# Tuning a minibinder against an Hpt domain-containing protein

The target is an Hpt domain-containing protein from Eisenbacteria bacterium.

Target sequence: MDQSNTLIDHSHLEDVSGGDREFEAELMQEFVGSTPRLISDLAQAIVVGDVKRVEISSHTIKGSCRSLGAVLMADPCFQIEKAAREGSLENAPELLQQVQQQFDALCHYIERTWNVKAA

Starting binder: MSPLTPSQRLAKRLLAKLDFLLMRAVSQGDEERIEQIRDAIEDIYDNPDDPDEAIEAAEELLRQ

A model of the two together, with the target as the first chain:
Amino acid sequence: MDQSNTLIDHSHLEDVSGGDREFEAELMQEFVGSTPRLISDLAQAIVVGDVKRVEISSHTIKGSCRSLGAVLMADPCFQIEKAAREGSLENAPELLQQVQQQFDALCHYIERTWNVKAA
Amino acid sequence: MSPLTPSQRLAKRLLAKLDFLLMRAVSQGDEERIEQIRDAIEDIYDNPDDPDEAIEAAEELLRQ
């Protein structure tokens, strides 16, 4: 089965973009260009135990994922965010590995499909 | 799947713009702006059937 069908919900993306391929490319370019820093910020916040920073960073990444229809990446971001609101980072390192794996897969798919380059 | 209303489609488009505005605010450490943007995003999610007031707030924030 083609993993790209589960990486991005294209029906949702169509709802956002109205089929405007240039707008989609702009969103994808911003996502691949900006998300590495936010993932790095999230990773650092987890290491130092800064629960508030973990919540903000994971929320922000989750929101961008949901706007693009990247539901598989959004889910571990949401789990990190939810646990951080409860004061727990116990599972955050393992969930962050899932975030990174999904982001890497998304970047490859996005670069091929919208012809954008990760920074 | 039912077609979105014009307001619902606009709300989804604004959410995408707000999410990326939020990425910038977080990168800048602008705590007040982070809260404003998160509130605007939540208002859209909280009003899925009647998003017009949340849309106006989002558009105002994006003009800044």

Nothing here was tested at the bench: all structures and effects on binding are model predictions.

## Candidate 1: D19T and L22Y

Binder Asp19 lies against target Gly63 and Ser64 and hydrogen-bonds to Ser67, while binder Leu22 rests on target Thr60. What happens with threonine and tyrosine in these first-helix positions?

Result: The modelled interaction gets weaker, so the starting design remains the current lead. The candidate cannot be placed reliably on the target. Branched threonine may miss the hydrogen bond, or tyrosine may be too bulky.

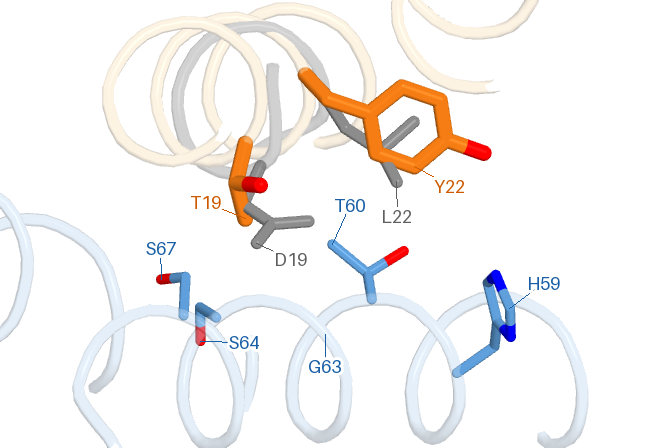
D19T and L22Y near target Thr60, Gly63, Ser64 and Ser67, with old side chains gray, new ones orange and target residues blue. In every panel, a dashed line is a polar contact in that particular model; the text goes by what most predictions agree on, which may be fewer bonds.

## Candidate 2: V26Q and S27E

Further along that helix, Val26 packs against target Leu38, Ile56 and Thr60, and binder Ser27 grazes target Arg37. How do glutamine and glutamate fare here?

Result: This candidate is less likely to bind, by the model, and is dropped. Its binding position is uncertain. Polar groups plausibly suit this largely hydrophobic patch poorly, though neither mutation is tested alone.

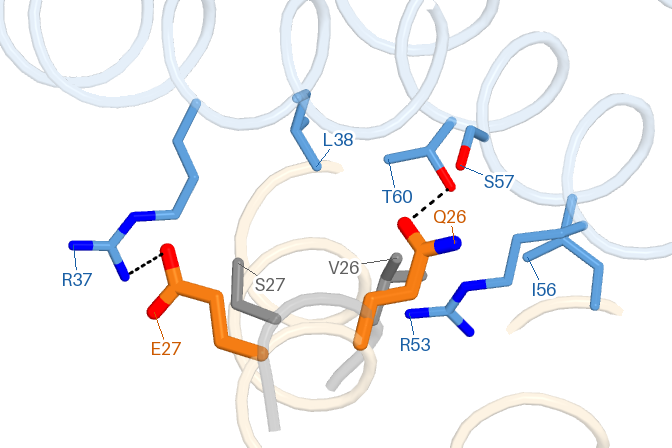
V26Q and S27E with target Arg37, Leu38, Ile56 and Thr60.

## Candidate 3: K12L and D19N

Binder Lys12 hydrogen-bonds to target His12 and leans on Asp15 and Val16. Binder Asp19 bonds to target Ser67. What follows when both give up their charges?

Result: The modelled interaction gets stronger, and this becomes the current lead. Leu12 loses the histidine bond but keeps the packing. Asn19 retains the Ser67 bond and adds one to the target's Gly63 backbone, probably because its amide can donate hydrogen bonds, unlike a carboxylate. Binder Arg9 also gains a bond to the target's Glu14 backbone. Either mutation could account for the improvement.

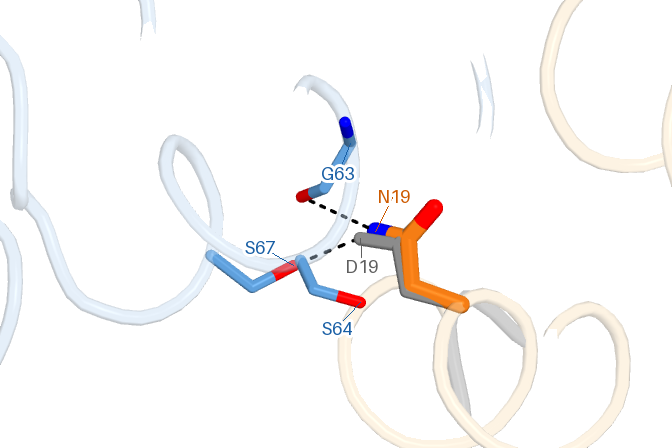
D19N beside target Gly63, Ser64 and Ser67.

## Candidate 4: F20R and R38H

Binder Phe20 nestles among target Leu27, Glu30, Phe31 and Ser64. On the binder's second helix, Arg38 forms a salt bridge with target Glu55 and lies against His59. What do arginine at 20 and histidine at 38 do?

Result: The pair is computed to be strongly unfavorable and is discarded. No dependable complex emerges. Burying a charge among hydrophobic residues is a likely cost, and histidine may fail to sustain the salt bridge.

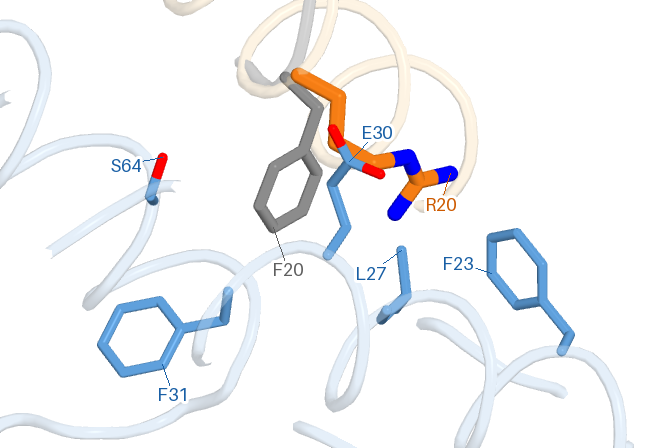
F20R, overlaid on the current lead's pose, with target Leu27, Glu30, Phe31 and Ser64.

## Candidate 5: R38L

Besides pairing with target Glu55 and touching His59, binder Arg38 sits near the target's positively charged Arg85. How does an uncharged leucine compare?

Result: Predicted binding weakens, so Arg38 stays. Leucine makes no salt bridge and only brushes His59. The attraction to Glu55 and the packing apparently outweigh any repulsion from Arg85.

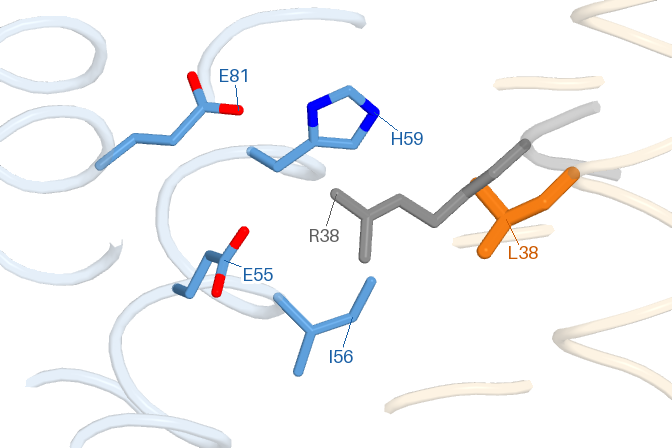
R38L near target Glu55, Ile56 and His59.

## Candidate 6: R13K and A16R

In the first helix, Arg13 forms a salt bridge with target Asp20 and packs on Phe23, while binder Ala16 meets target Leu27. What comes of lysine at 13 and arginine at 16?

Result: The model finds this candidate far less likely to bind, and it is set aside. No trustworthy pose is found. Lysine preserves the charge, so crowding by arginine in alanine's small space is the more natural suspect, although the two effects are not separated.

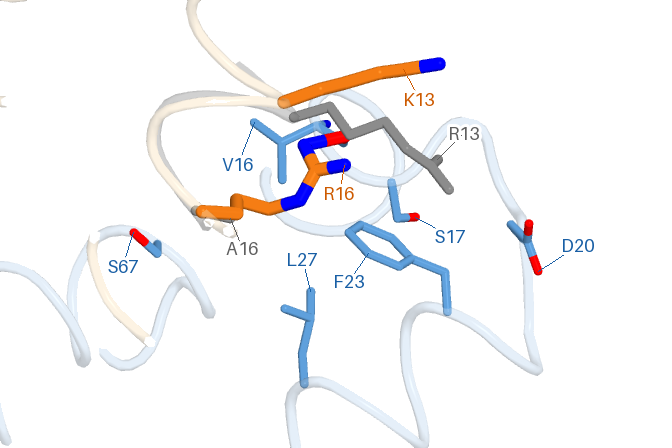
A16R and R13K with target Asp20, Phe23 and Leu27.

## Candidate 7: L12F

Binder Leu12 rests on target Asp15 and Val16. What does an aromatic ring do here?

Result: The modelled interaction gets much weaker, and leucine is retained. The binder's placement becomes doubtful. Since flexible lysine and leucine both fit, the broad, rigid ring may be the wrong shape.

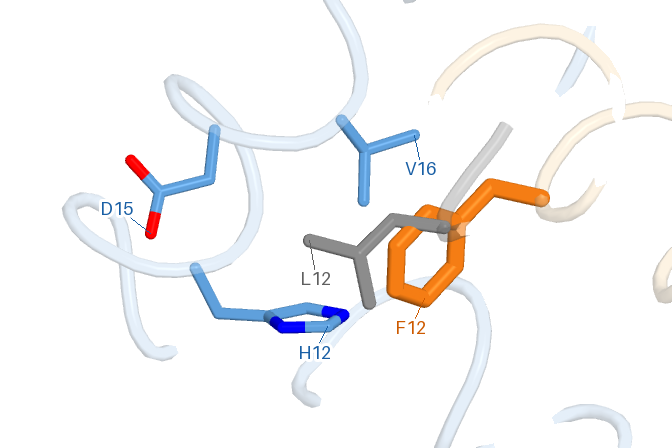
L12F beside target His12, Asp15 and Val16.

## Candidate 8: R9E and F20M

Binder Arg9 hydrogen-bonds to the target backbone at Glu14 and Asp15 and touches Gly18. Binder Phe20 contacts target Leu27, Glu30, Phe31 and Ser64. What is the effect of a charge reversal at 9 with methionine at 20?

Result: Predicted binding is about the same, and neither mutation is carried forward from here. Glu9 has no lasting target contact. Met20 leaves Leu27 but reaches Leu68, and the binder's Asn19 and Met23 adjust around target Ser64. Both mutations may be harmless, or their effects may cancel.

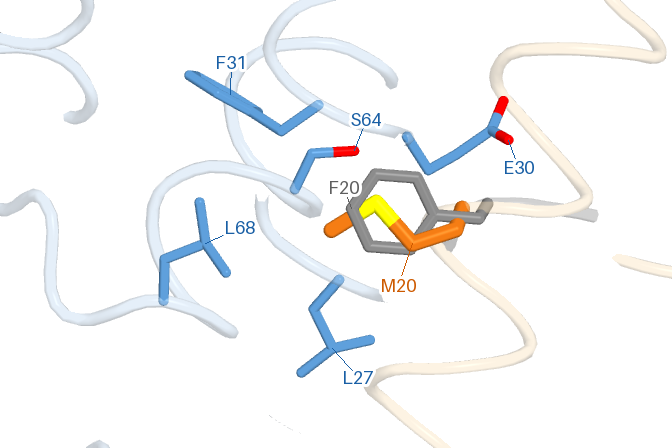
F20M among target Leu27, Glu30, Phe31, Ser64 and Leu68.

## Candidate 9: R13A and M23L

Binder Arg13 engages target Asp20 and Phe23, and binder Met23 spans target Ser34, Thr35, Leu38 and Thr60. How do shorter side chains perform?

Result: The change is computed to be unfavorable, leaving the current lead in place. Ala13 loses the salt bridge and Phe23 packing, merely skimming target Val16. Leu23 keeps most of methionine's partners but misses Thr35, and binder Asn19 stops packing on target Ser64. The lost salt bridge seems the likeliest cause, though that is not isolated.

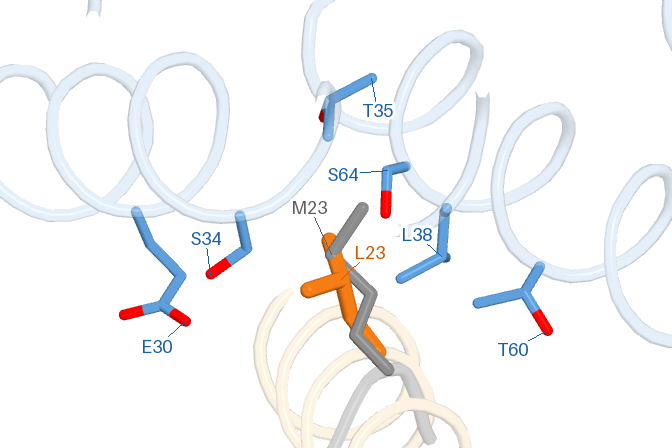
M23L with target Ser34, Thr35, Leu38 and Thr60.

## Candidate 10: S27I

Binder Ser27 makes only glancing contact with target Arg37 and Leu38. What does isoleucine change?

Result: By the model, binding becomes more likely, and S27I joins the current lead. Ile27 packs against both residues, probably because its larger hydrocarbon side chain covers Leu38 and the nonpolar stem of Arg37. Binder Phe20 also reaches target Leu68. The gain comes despite some losses elsewhere, including binder Arg9's bond to target Glu14 and binder Met23's contact with target Thr35.

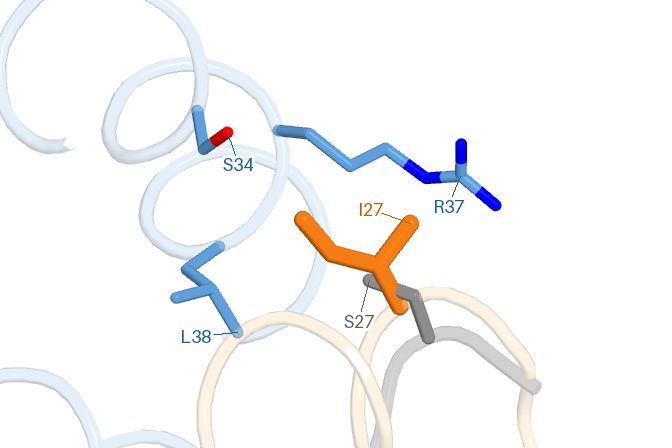
S27I beside target Ser34, Arg37 and Leu38.

## Candidate 11: D50E

Asp50 sits in a binder loop without steady target contact. Does lengthening it to glutamate matter?

Result: The modelled interaction is essentially unchanged, and Asp50 is kept. Glutamate carries the same charge and likewise stays clear of the target.

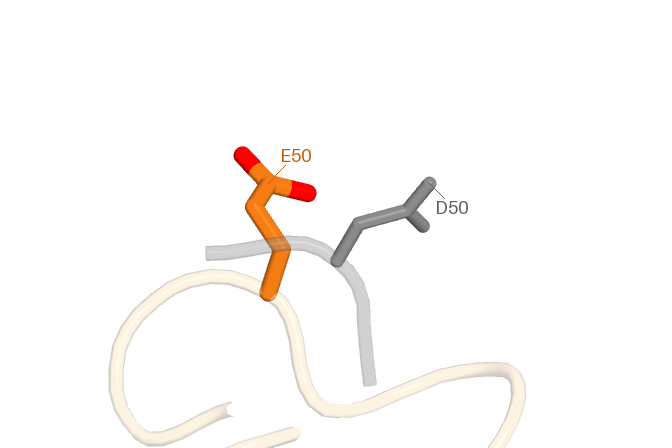
D50E, with no target residue close enough to draw.

## Candidate 12: L15K and F20M

Binder Leu15 just grazes target Ser67, while binder Phe20 fills the pocket lined by target Leu27, Glu30, Phe31, Ser64 and Leu68. How do lysine and methionine work together?

Result: The pair is computed to be favorable, giving a new current lead. Lys15 also only skims Ser67, and Met20 keeps all of phenylalanine's partners. Binder Met23 gains packing against target Glu30, Thr60 and Ser64, while binder Asn19 loses its bond to the target's Gly63 backbone. Flexible Met20 may let the helix settle closer, but F20M brought no net gain alongside R9E, so it cannot take sole credit.

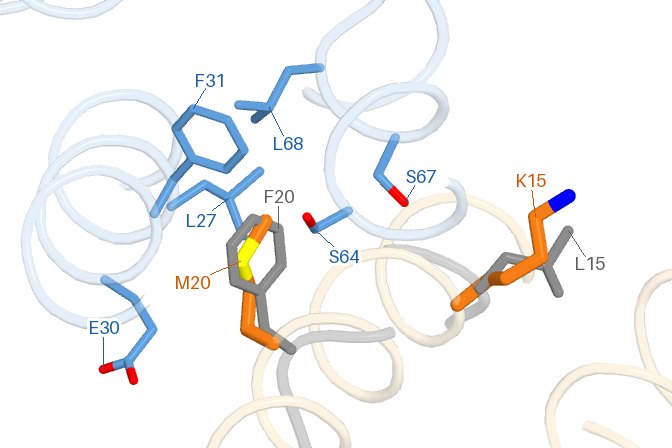
F20M and L15K with target Leu27, Glu30, Phe31, Ser64, Ser67 and Leu68.

## Candidate 13: K15H and M20Q

Binder Lys15 is at the fringe near target Ser67, and binder Met20 occupies the pocket around target Leu27, Phe31 and Leu68. What about histidine and glutamine?

Result: Predicted binding gets far weaker, and the candidate is rejected. The model settles on no convincing arrangement. Glutamine is about methionine's size but polar, which suggests that the pocket needs hydrophobic character. His15 may also contribute.

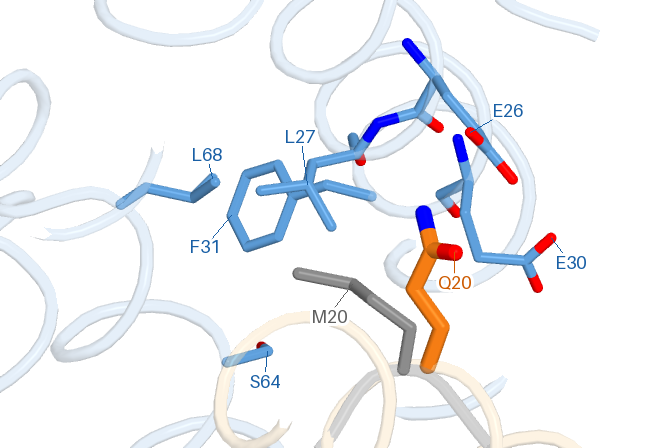
M20Q, overlaid on the current lead's pose, with target Leu27, Glu30, Phe31, Ser64 and Leu68.

## Candidate 14: M1N and R9K

Met1, at the binder's tip, has no stable target contact, and binder Arg9 now only brushes target Glu14, Asp15 and Gly18. What do asparagine and lysine bring?

Result: The model sees little difference, so the current lead stands. Neither new residue holds on to the target. Arg9's faint contacts appear dispensable.

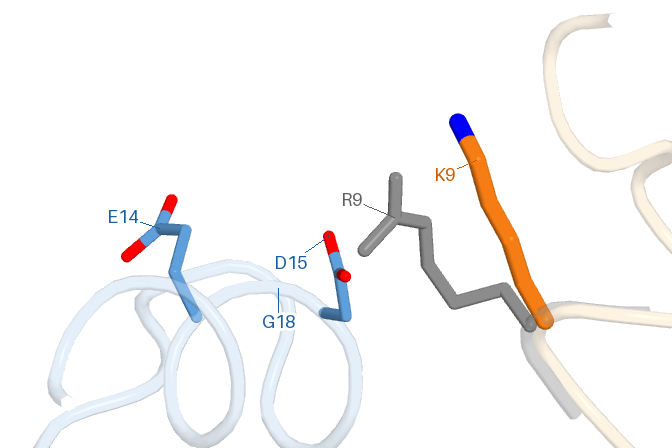
R9K near target Glu14, Asp15 and Gly18.

## Candidate 15: M1N

Binder Met1 makes no regular contact with the target. What does asparagine do on its own?

Result: The candidate is about as likely to bind, by the model, and is not adopted. Asn1 also remains free of the target, which probably explains the tie.

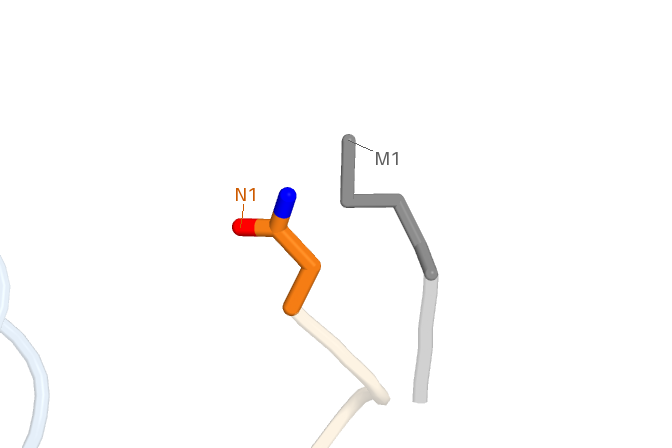
M1N, with the earlier binder overlaid on the new pose and no target residue in range.

## Candidate 16: E42Q

Glu42, on the binder's second helix, has no consistent target partner. Does removing its charge have an effect?

Result: The mutation is computed to be roughly neutral, and Glu42 remains. Gln42 finds no partner either, suggesting that this charge matters little to the interface.

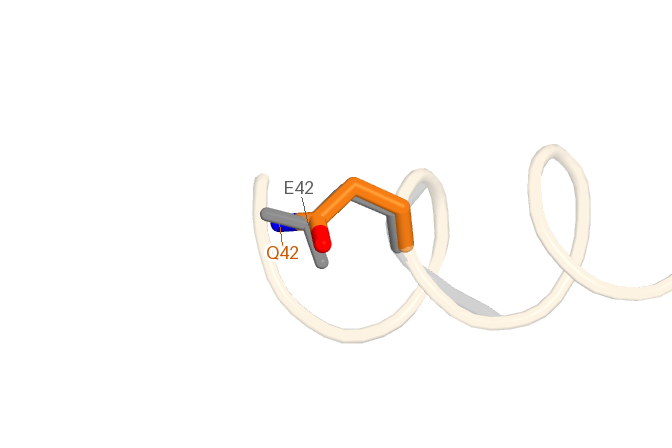
E42Q, with no target residue near enough to show.

## Candidate 17: S7R

Ser7, early in the binder's first helix, makes no steady contact with the target. What happens with a long, positive arginine?

Result: The modelled interaction holds about level, and serine is kept. Despite its reach, Arg7 forms no persistent contact with the target.

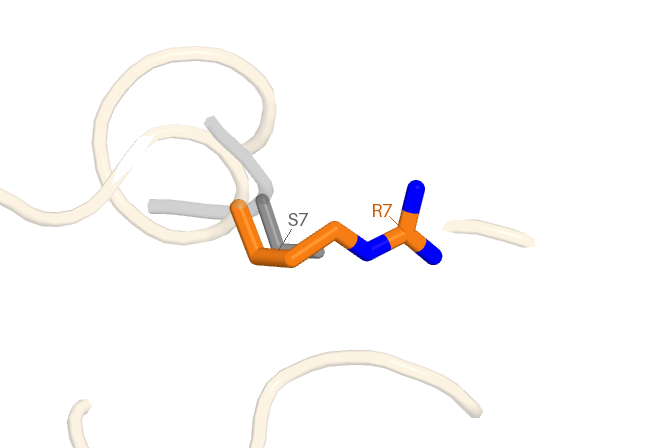
S7R, with no target residue within drawing distance.

## What this target wants from a binder

The best design is candidate 12, carrying K12L, L15K, D19N, F20M and S27I. Its modelled interaction is much stronger than the starting design's, and its interface is predicted with confidence.

Final binder: MSPLTPSQRLALRLKAKLNMLLMRAVIQGDEERIEQIRDAIEDIYDNPDDPDEAIEAAEELLRQ

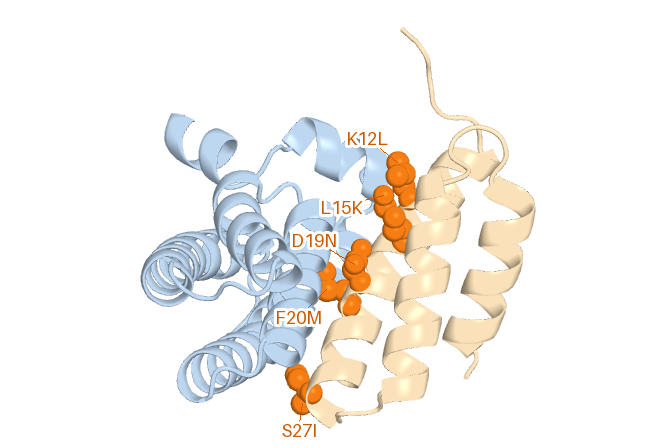
The final complex, with the target pale blue, the binder pale orange and side chains that differ from the start as orange spheres.

The predictions favor a hydrophobic face on the binder's first helix. Position 20 suits methionine or phenylalanine against target Leu27, Phe31 and Leu68. Binder Leu22, Met23 and Val26 cover the target surface around Leu38, Ile56 and Thr60, and isoleucine at 27 extends that cover toward target Arg37. Leucine fits at 12 beside target Asp15, as does a small alanine at 16 against target Leu27.

Around this core, the predictions favor matched polar groups: binder Asn19 hydrogen-bonding to target Ser67, and binder Arg13 and Arg38 pairing with target Asp20 and Glu55. Binder Arg24 also pairs with target Glu30, though it is never varied.

The model disfavors an aromatic ring at 12 and leucine in place of Arg38. On the evidence of paired mutations only, it also discourages polar or charged residues at 20, 26 and 27, bulk at 16 and 22, and shortening Arg13. The substitutions tried at binder positions 1, 7, 9, 42 and 50 leave predicted binding about where it was.